A binder for the polymerase beta nucleotidyltransferase domain-containing protein from Archaea faced a chemically mixed site, where exposed nonpolar side chains lay among acidic and basic ones. Covering such a surface displaces water, which favors nonpolar contact but is costly for any charged group left without a partner.

Target sequence: MKRPKYKIVQIEELKSVVDALFMQFSEIQIAYLYGSYAKELQNEFSDIDIGIVLENDFKESPLYFAKLCSKIEEIYSYKIEVDLRVINNSSPRFLFQVIKNARTLYVKDINFKDEYELKVMNQYLDIKPMLDEFDRISIQEVLGDEY

Starting sequence of the 88-residue minibinder: GVNKMTRYIYKVTLPNGFEIIAVIDVKENLETKTKEVIANVVVTDKETGEVVDEYTLDYIVDSKPQITVLRLLKREPGKVELLEEIEN

The two are predicted to dock like this:
């Protein structure tokens, strides 16, 4: 079976599409583009990685993500694949990397985004010494295994 | 005829006692070589039998339309089971 080839979309167009769609959903606070598209390393086999921050206390239905992905993919006639992830409860390490390197596709409230990103930064800095120690140990184990 | 119909019925068993039944109808127009997909997705609470969510997807697409629907459903952790495949 052939690997599917996706349409390569322009990020400015994607931002316009996502902005117009997500403003219709009051629970969506922020959408970040990350991964290969955010780094401008995408090719015809790349999916589109989008992380969304939902308002606190929002309870998504079982099909919430499927419906939202489908709405984006339908606009492109299903010639793209979207990897949509709710990132509210993702690890501080992952969240920091997303925020550091991401392109913002949608923001409901800029003050909320500023407060959210400060919170993520503080959470990351709180655990950074432990993460650095774990990384150091893991590197030592790999080097030991090589010998 | 000029059209080929295939129906796929999938069950996705979710944690927390939910069950998805996805009925995916694929109509292939043999003259245009396009496929129209109509997928009806229903989520039920297995204990109560109540429908807690539903979704209908209708699009014309590519060589593997049932995989597109299943990919979207598999974003939820769950066990996927093909119940039926019916061709006309």
């Amino acid at each position: 079976m052939k690997r599917p080839k996706y349409k390569i979309v322009q990020i400015e167009e994607l931002k316009s599409v996502v902005d117009a769609l997500f403003m219709q959903f009051s629970e969506i606070q922020i959408a970040y583009l990350y991964g290969s598209y955010a780094k401008e390393l995408q090719n015809e086999f790349s999916d589109i990685d989008i992380g969304i921050v939902l308002e606190n206390d929002f309870k998504e239905s079982p099909l919430y993500f499927a419906k939202l992905c489908s709405k984006i993919e339908e606009i492109y006639s299903y010639k793209i694949e979207v990897d949509l992830r709710v990132i509210n409860n993702s690890s501080p390490r992952f969240l920091f990397q997303v925020i550091k390197n991401a392109r913002t596709l949608y923001v409901k409230d800029i003050n909320f985004k500023d407060e959210y990103e400060l919170k993520v930064m503080n959470q990351y800095l709180d655990i950074k010494p432990m993460l650095d120690e774990f990384d150091r140990i893991s590197i030592q184990e790999v080097l030991g295994d090589e010998y | 005829g000029v059209n080929k119909m295939t129906r796929y019925i999938y069950k996705v068993t979710l944690p927390n006692g939910f069950e998805i039944i996805a009925v995916i109808d694929v109509k292939e127009n043999l003259e245009t070589k396009t496929k129209e997909v109509i997928a009806n997705v229903v989520v039920t609470d297995k204990e109560t039998g109540e429908v807690v969510d539903e979704y209908t997807l209708d699009y014309i697409v590519d060589s593997k339309p049932q995989i597109t629907v299943l990919r979207l459903l598999k974003r939820e952790p769950g066990k996927v089971e093909l119940l039926e495949e019916i061709e006309n």

All structures here were predicted by computer, and every outcome was calculated from the modelled interface rather than measured. Each step made one mutation in the best design so far and was compared with it. Mutations were always in the binder, and only those that improved it were carried forward.

In the first step, Ile20 to Phe, the predicted effect was strongly negative. From the binder's second strand, isoleucine had only grazed target Leu63, yet with phenylalanine the binder could not be placed reliably. So slight a contact did not explain the loss; the rigid ring may have crowded its neighbors.

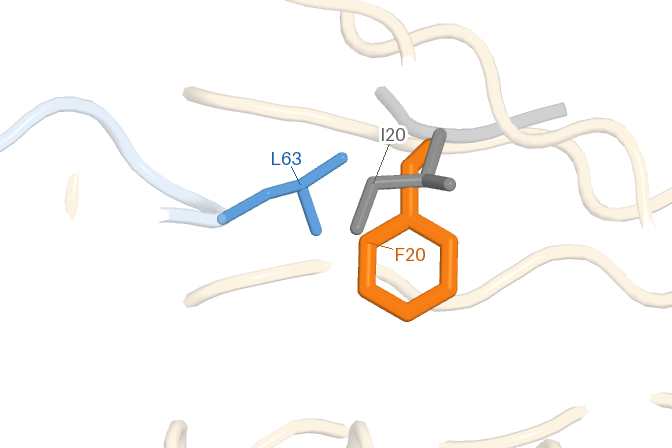
Ile20 to Phe near target Leu63, with the old side chain in gray, the new one in orange and the target in blue. In every panel, a dashed line is a polar contact in that particular model; the discussion ignores those that don't recur across predictions.

Changing Leu72 to Asn in the binder's helix made predicted binding much weaker. Leucine had rested against target Ala66, and the variant had no dependable bound arrangement. An alanine methyl group offers an amide no hydrogen bond, so asparagine was probably a poor match for this spot.

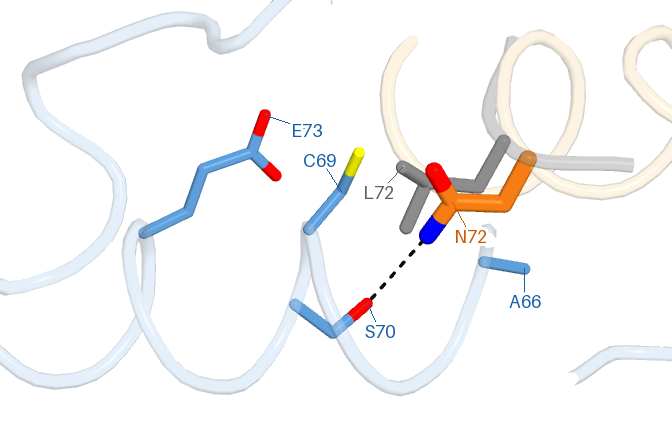
Leu72 to Asn, with target Ala66, Cys69, Ser70 and Glu73.

Tyr59 to Arg, in the fourth strand, had a large negative predicted effect. The binder's tyrosine had lain against target Tyr78, whereas arginine left the complex uncertain. A flexible, charged chain apparently could not replace the contact between aromatic side chains.

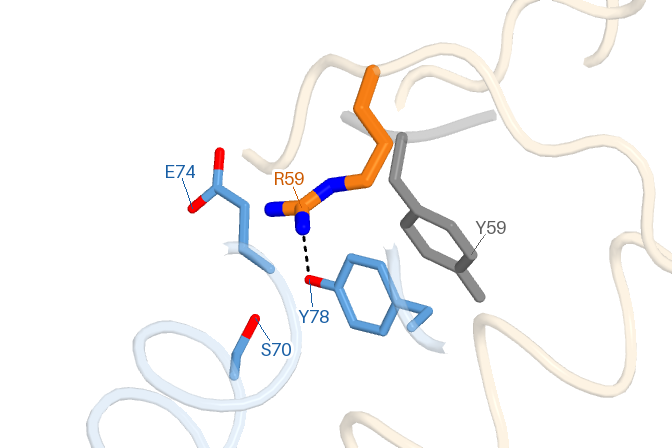
Tyr59 to Arg beside target Ser70, Glu74 and Tyr78.

With Asp53 to Leu, on the same strand, predicted binding was far weaker. Aspartate had fitted against target Pro62 and Leu63, hydrogen-bonded to target Ser61 and the Leu63 backbone, and formed a salt bridge with target Lys67. Leucine has a similar shape but can make none of those polar bonds, a likely reason that no convincing complex emerged.

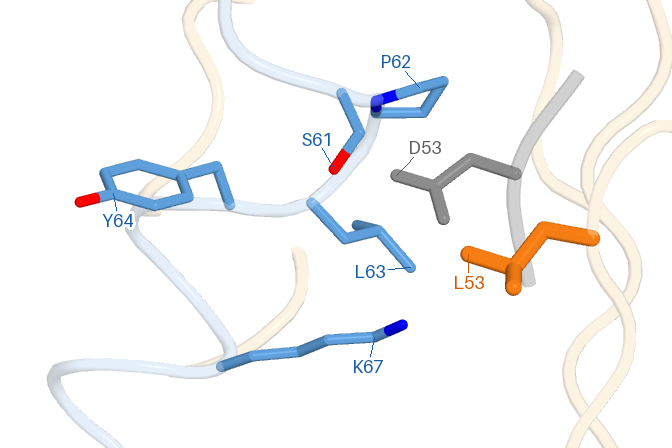
Asp53 to Leu among target Ser61, Pro62, Leu63, Tyr64 and Lys67.

The next step changed Arg75 to Asp in the helix, and the predicted effect was sharply negative. Arginine had formed a salt bridge with target Asp83; the variant had no trustworthy position on the target. Reversing the charge presumably turned attraction into repulsion.

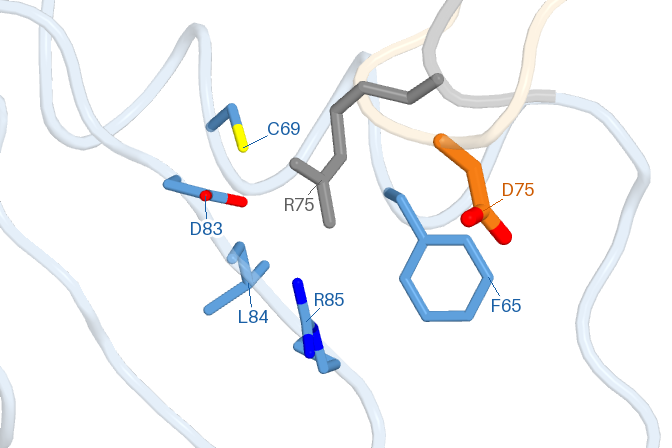
Arg75 to Asp, overlaid on the earlier design's pose, near target Phe65, Asp83, Leu84 and Arg85.

Asp53 to Ile gave much weaker predicted binding. Like leucine, isoleucine could not supply the polar bonds to target Ser61, Leu63 and Lys67, and the binder's placement became unreliable. Together these variants suggested that position 53 needed its polar group, despite the nonpolar residues beside it.

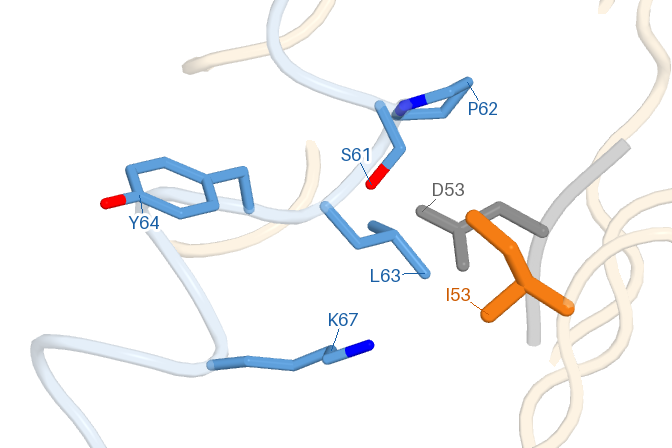
Asp53 to Ile, with target Ser61, Pro62, Leu63, Tyr64 and Lys67.

For Asp62 to Leu, in a binder loop, the predicted effect was large and negative. The aspartate had made no lasting contact with the target, so contacts did not explain why the complex became uncertain. It may have helped shape the loop leading into the helix.

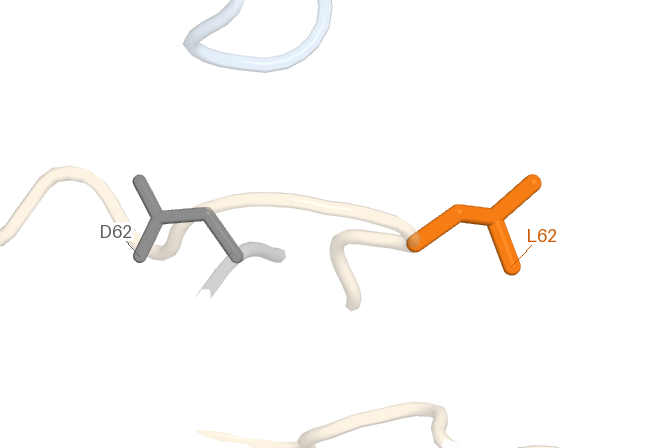
Asp62 to Leu, overlaid on the earlier design's pose, with no target residue near enough to be drawn.

Ile20 to Met left predicted binding about the same, and isoleucine was retained. Either side chain only brushed target Leu63. The position seemed to accommodate a flexible nonpolar chain more readily than an aromatic ring, without gaining from it.

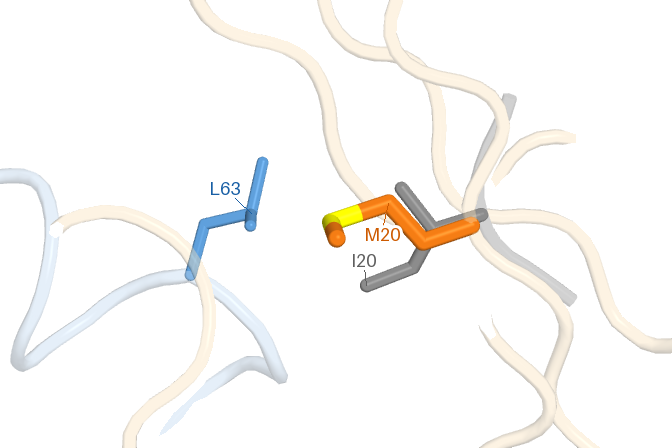
Ile20 to Met near target Leu63.

Changing Tyr55 to Leu in the fourth strand made predicted binding much stronger, and this became the best design so far. Tyrosine had leaned on target Lys67 and Ser70 and hydrogen-bonded to the serine. Leucine gave up that bond and settled against target Ala66 and Lys67. The smaller side chain probably fitted the alanine methyl and the lysine's hydrocarbon stem better, while a surface hydrogen bond, which competes with water, may have been worth little.

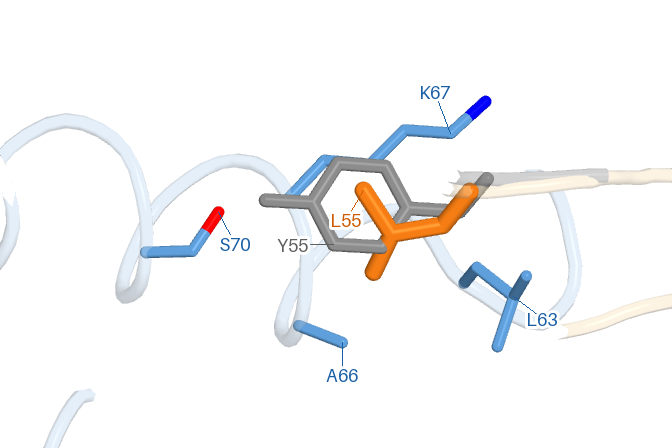
Tyr55 to Leu beside target Leu63, Ala66, Lys67 and Ser70.

Phe18 to Tyr, in the second strand, had an essentially neutral predicted effect and was not kept. Both rings lay against target Pro62, and the added hydroxyl found no partner on the target.

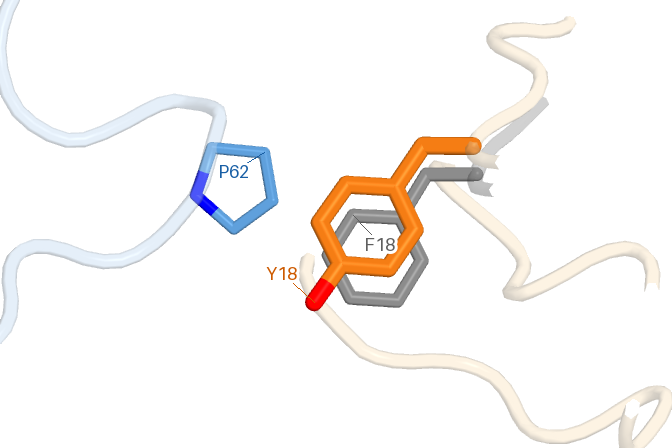
Phe18 to Tyr next to target Pro62.

With Ile67 to Arg in the helix, the predicted effect was positive, and the mutation was carried forward alongside Leu55. Isoleucine had had no regular partner on the target. Arginine reached target Pro4, hydrogen-bonded to target Tyr6 and formed a salt bridge with target Glu81. Its length and positive charge appeared to suit polar groups that the short hydrocarbon could not engage.

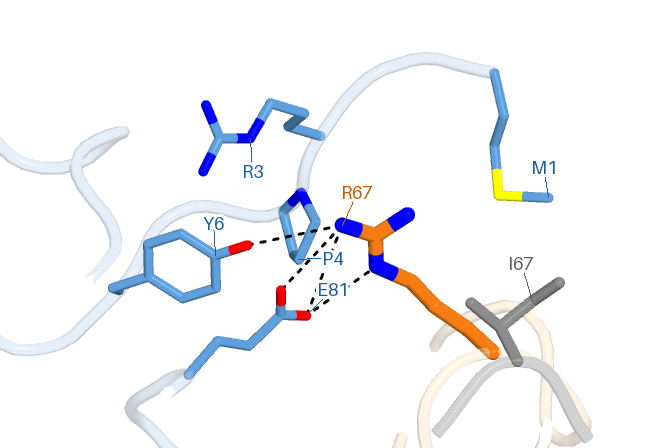
Ile67 to Arg, with target Met1, Arg3, Pro4, Tyr6 and Glu81.

One helical turn along, Arg71 to Asn made predicted binding far weaker. Arginine had formed salt bridges with target Glu73 and Glu81 and lain along the latter. Asparagine managed only a hydrogen bond to Glu81, and binder Lys64 lost its contact with target Met1. A short, neutral amide seemed a poor substitute for a cation among these carboxylates.

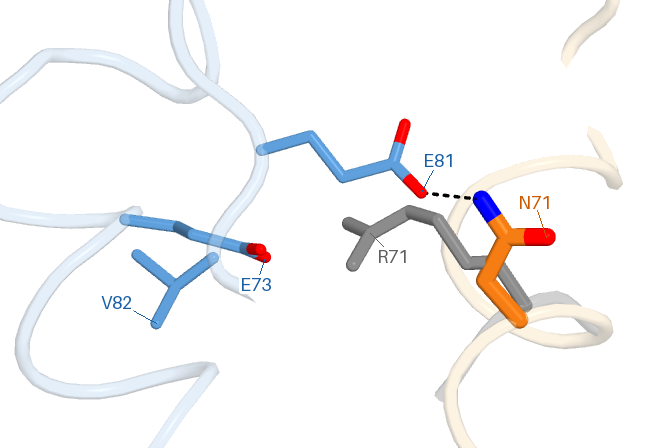
Arg71 to Asn near target Glu73, Glu81 and Val82.

Arg71 to Tyr had a strongly negative predicted effect. The ring still rested on target Glu81, but the salt bridges vanished, as did the contact of binder Lys64 with target Met1. Bulk apparently could not stand in for charge.

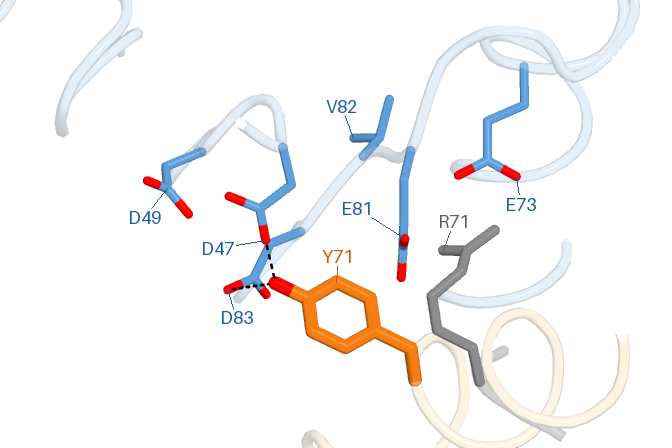
Arg71 to Tyr among target Asp47, Asp49, Glu73, Glu81 and Asp83.

After Lys64 to Leu, in the loop before the helix, predicted binding was little changed, so lysine stayed. Leucine did not maintain the contact with target Met1. That contact therefore seemed dispensable, and its loss was unlikely to explain the results at position 71.

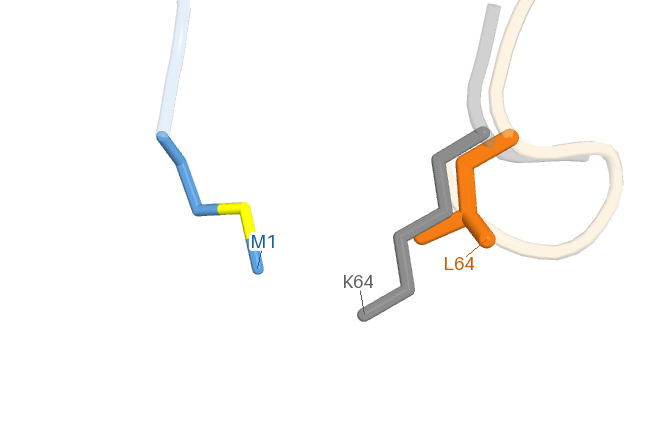
Lys64 to Leu near target Met1.

Changing Arg71 to Pro weakened predicted binding. Proline made no salt bridges and only skimmed target Phe65, and the binder shifted. Binder Arg67 gained packing against target Glu81 but left target Pro4, while binder Leu72 met target Phe65. Binder Lys64 and Thr68 parted from target Met1 and Tyr78, respectively. The new packing may have partly offset the missing charge, since the penalty was smaller than with asparagine or tyrosine.

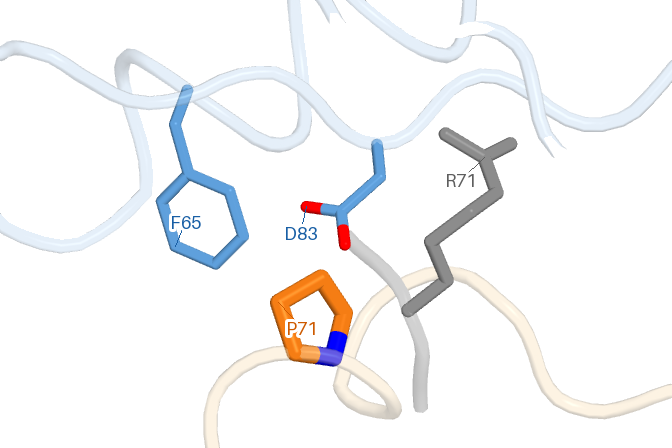
Arg71 to Pro, with the old binder overlaid on the new pose, near target Phe65 and Asp83.

Glu76 to Tyr, in the loop after the helix, strengthened predicted binding and joined the best design so far. Glutamate had made no persistent target contact, whereas tyrosine covered target Pro62 and Phe65 and hydrogen-bonded to the Pro62 backbone. Elsewhere, binder Arg71 gained a salt bridge with target Asp47, and binder Arg75 came against target Arg85 despite their like charges. Binder Glu54 lost a backbone hydrogen bond to target Lys67, and binder Thr68 left target Tyr78. The gain plausibly came from laying a ring on nonpolar surface, though these rearrangements may have contributed.

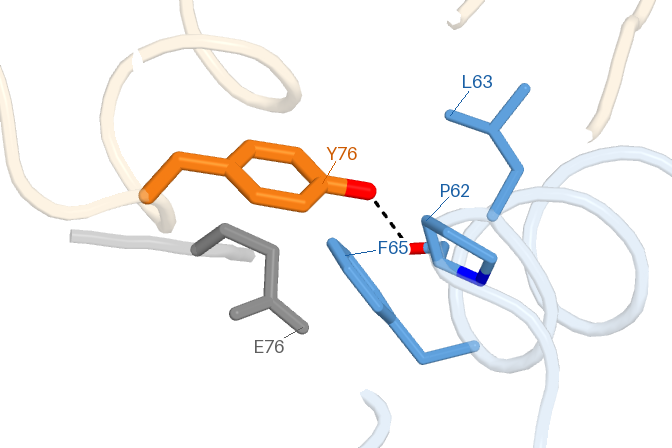
Glu76 to Tyr beside target Pro62, Leu63 and Phe65.

For Tyr76 to Phe, the predicted effect was negligible, and tyrosine remained. Phenylalanine lost the hydrogen bond but kept contact with target Pro62 and Phe65 and added target Leu63. This suggested that the ring mattered more than the hydroxyl.

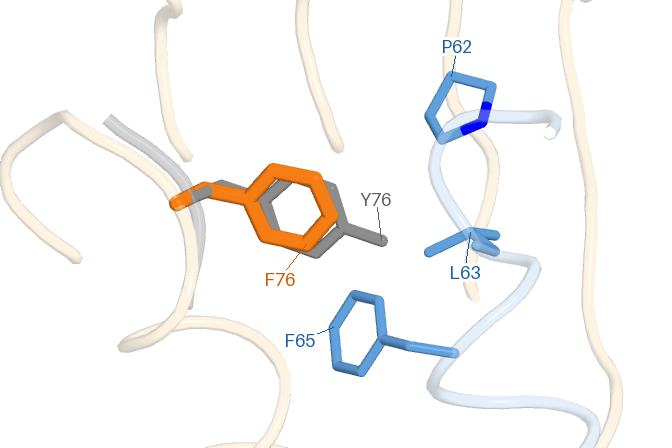
Tyr76 to Phe, with target Pro62, Leu63 and Phe65.

The best design overall combined Tyr55 to Leu, Ile67 to Arg and Glu76 to Tyr. Its predicted binding was much stronger than that of the starting design, and its interface was modelled with confidence.

Final sequence: GVNKMTRYIYKVTLPNGFEIIAVIDVKENLETKTKEVIANVVVTDKETGEVVDELTLDYIVDSKPQRTVLRLLKRYPGKVELLEEIEN

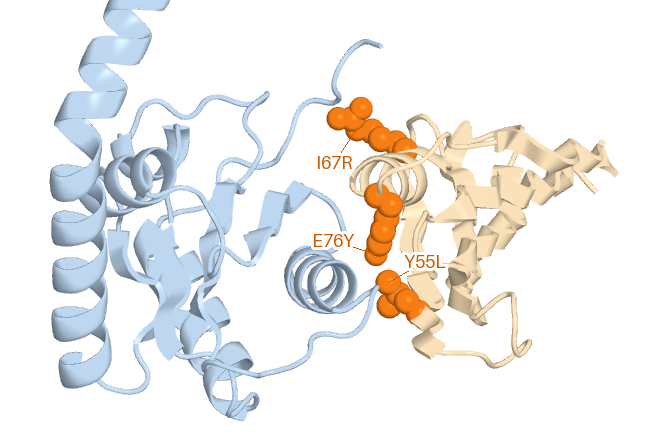
The whole final complex, with the target in pale blue, the binder in pale orange and the side chains that differ from the start as orange spheres.

The predictions favored a binder that matched each part of the site in kind. Over target Pro62, Leu63, Phe65 and Ala66, they favored nonpolar side chains: leucines at binder positions 55 and 72 and an aromatic ring at 76, with binder Phe18, Val41 and Val43 completing the cover. Binder Tyr59 supplied an aromatic partner for target Tyr78. Among the polar groups, they favored aspartate at binder position 53, facing target Ser61, Lys67 and the Leu63 backbone, and arginines at 67, 71 and 75, along one face of the helix, opposite target Asp47, Glu73, Glu81 and Asp83.

The changes to avoid, by the same predictions, were aliphatic side chains at binder position 53, loss or reversal of charge at 71 or 75, respectively, asparagine at 72 and arginine at 59. Phenylalanine at 20 and leucine at 62 were also strongly disfavored, even though the original residues made little or no contact with the target.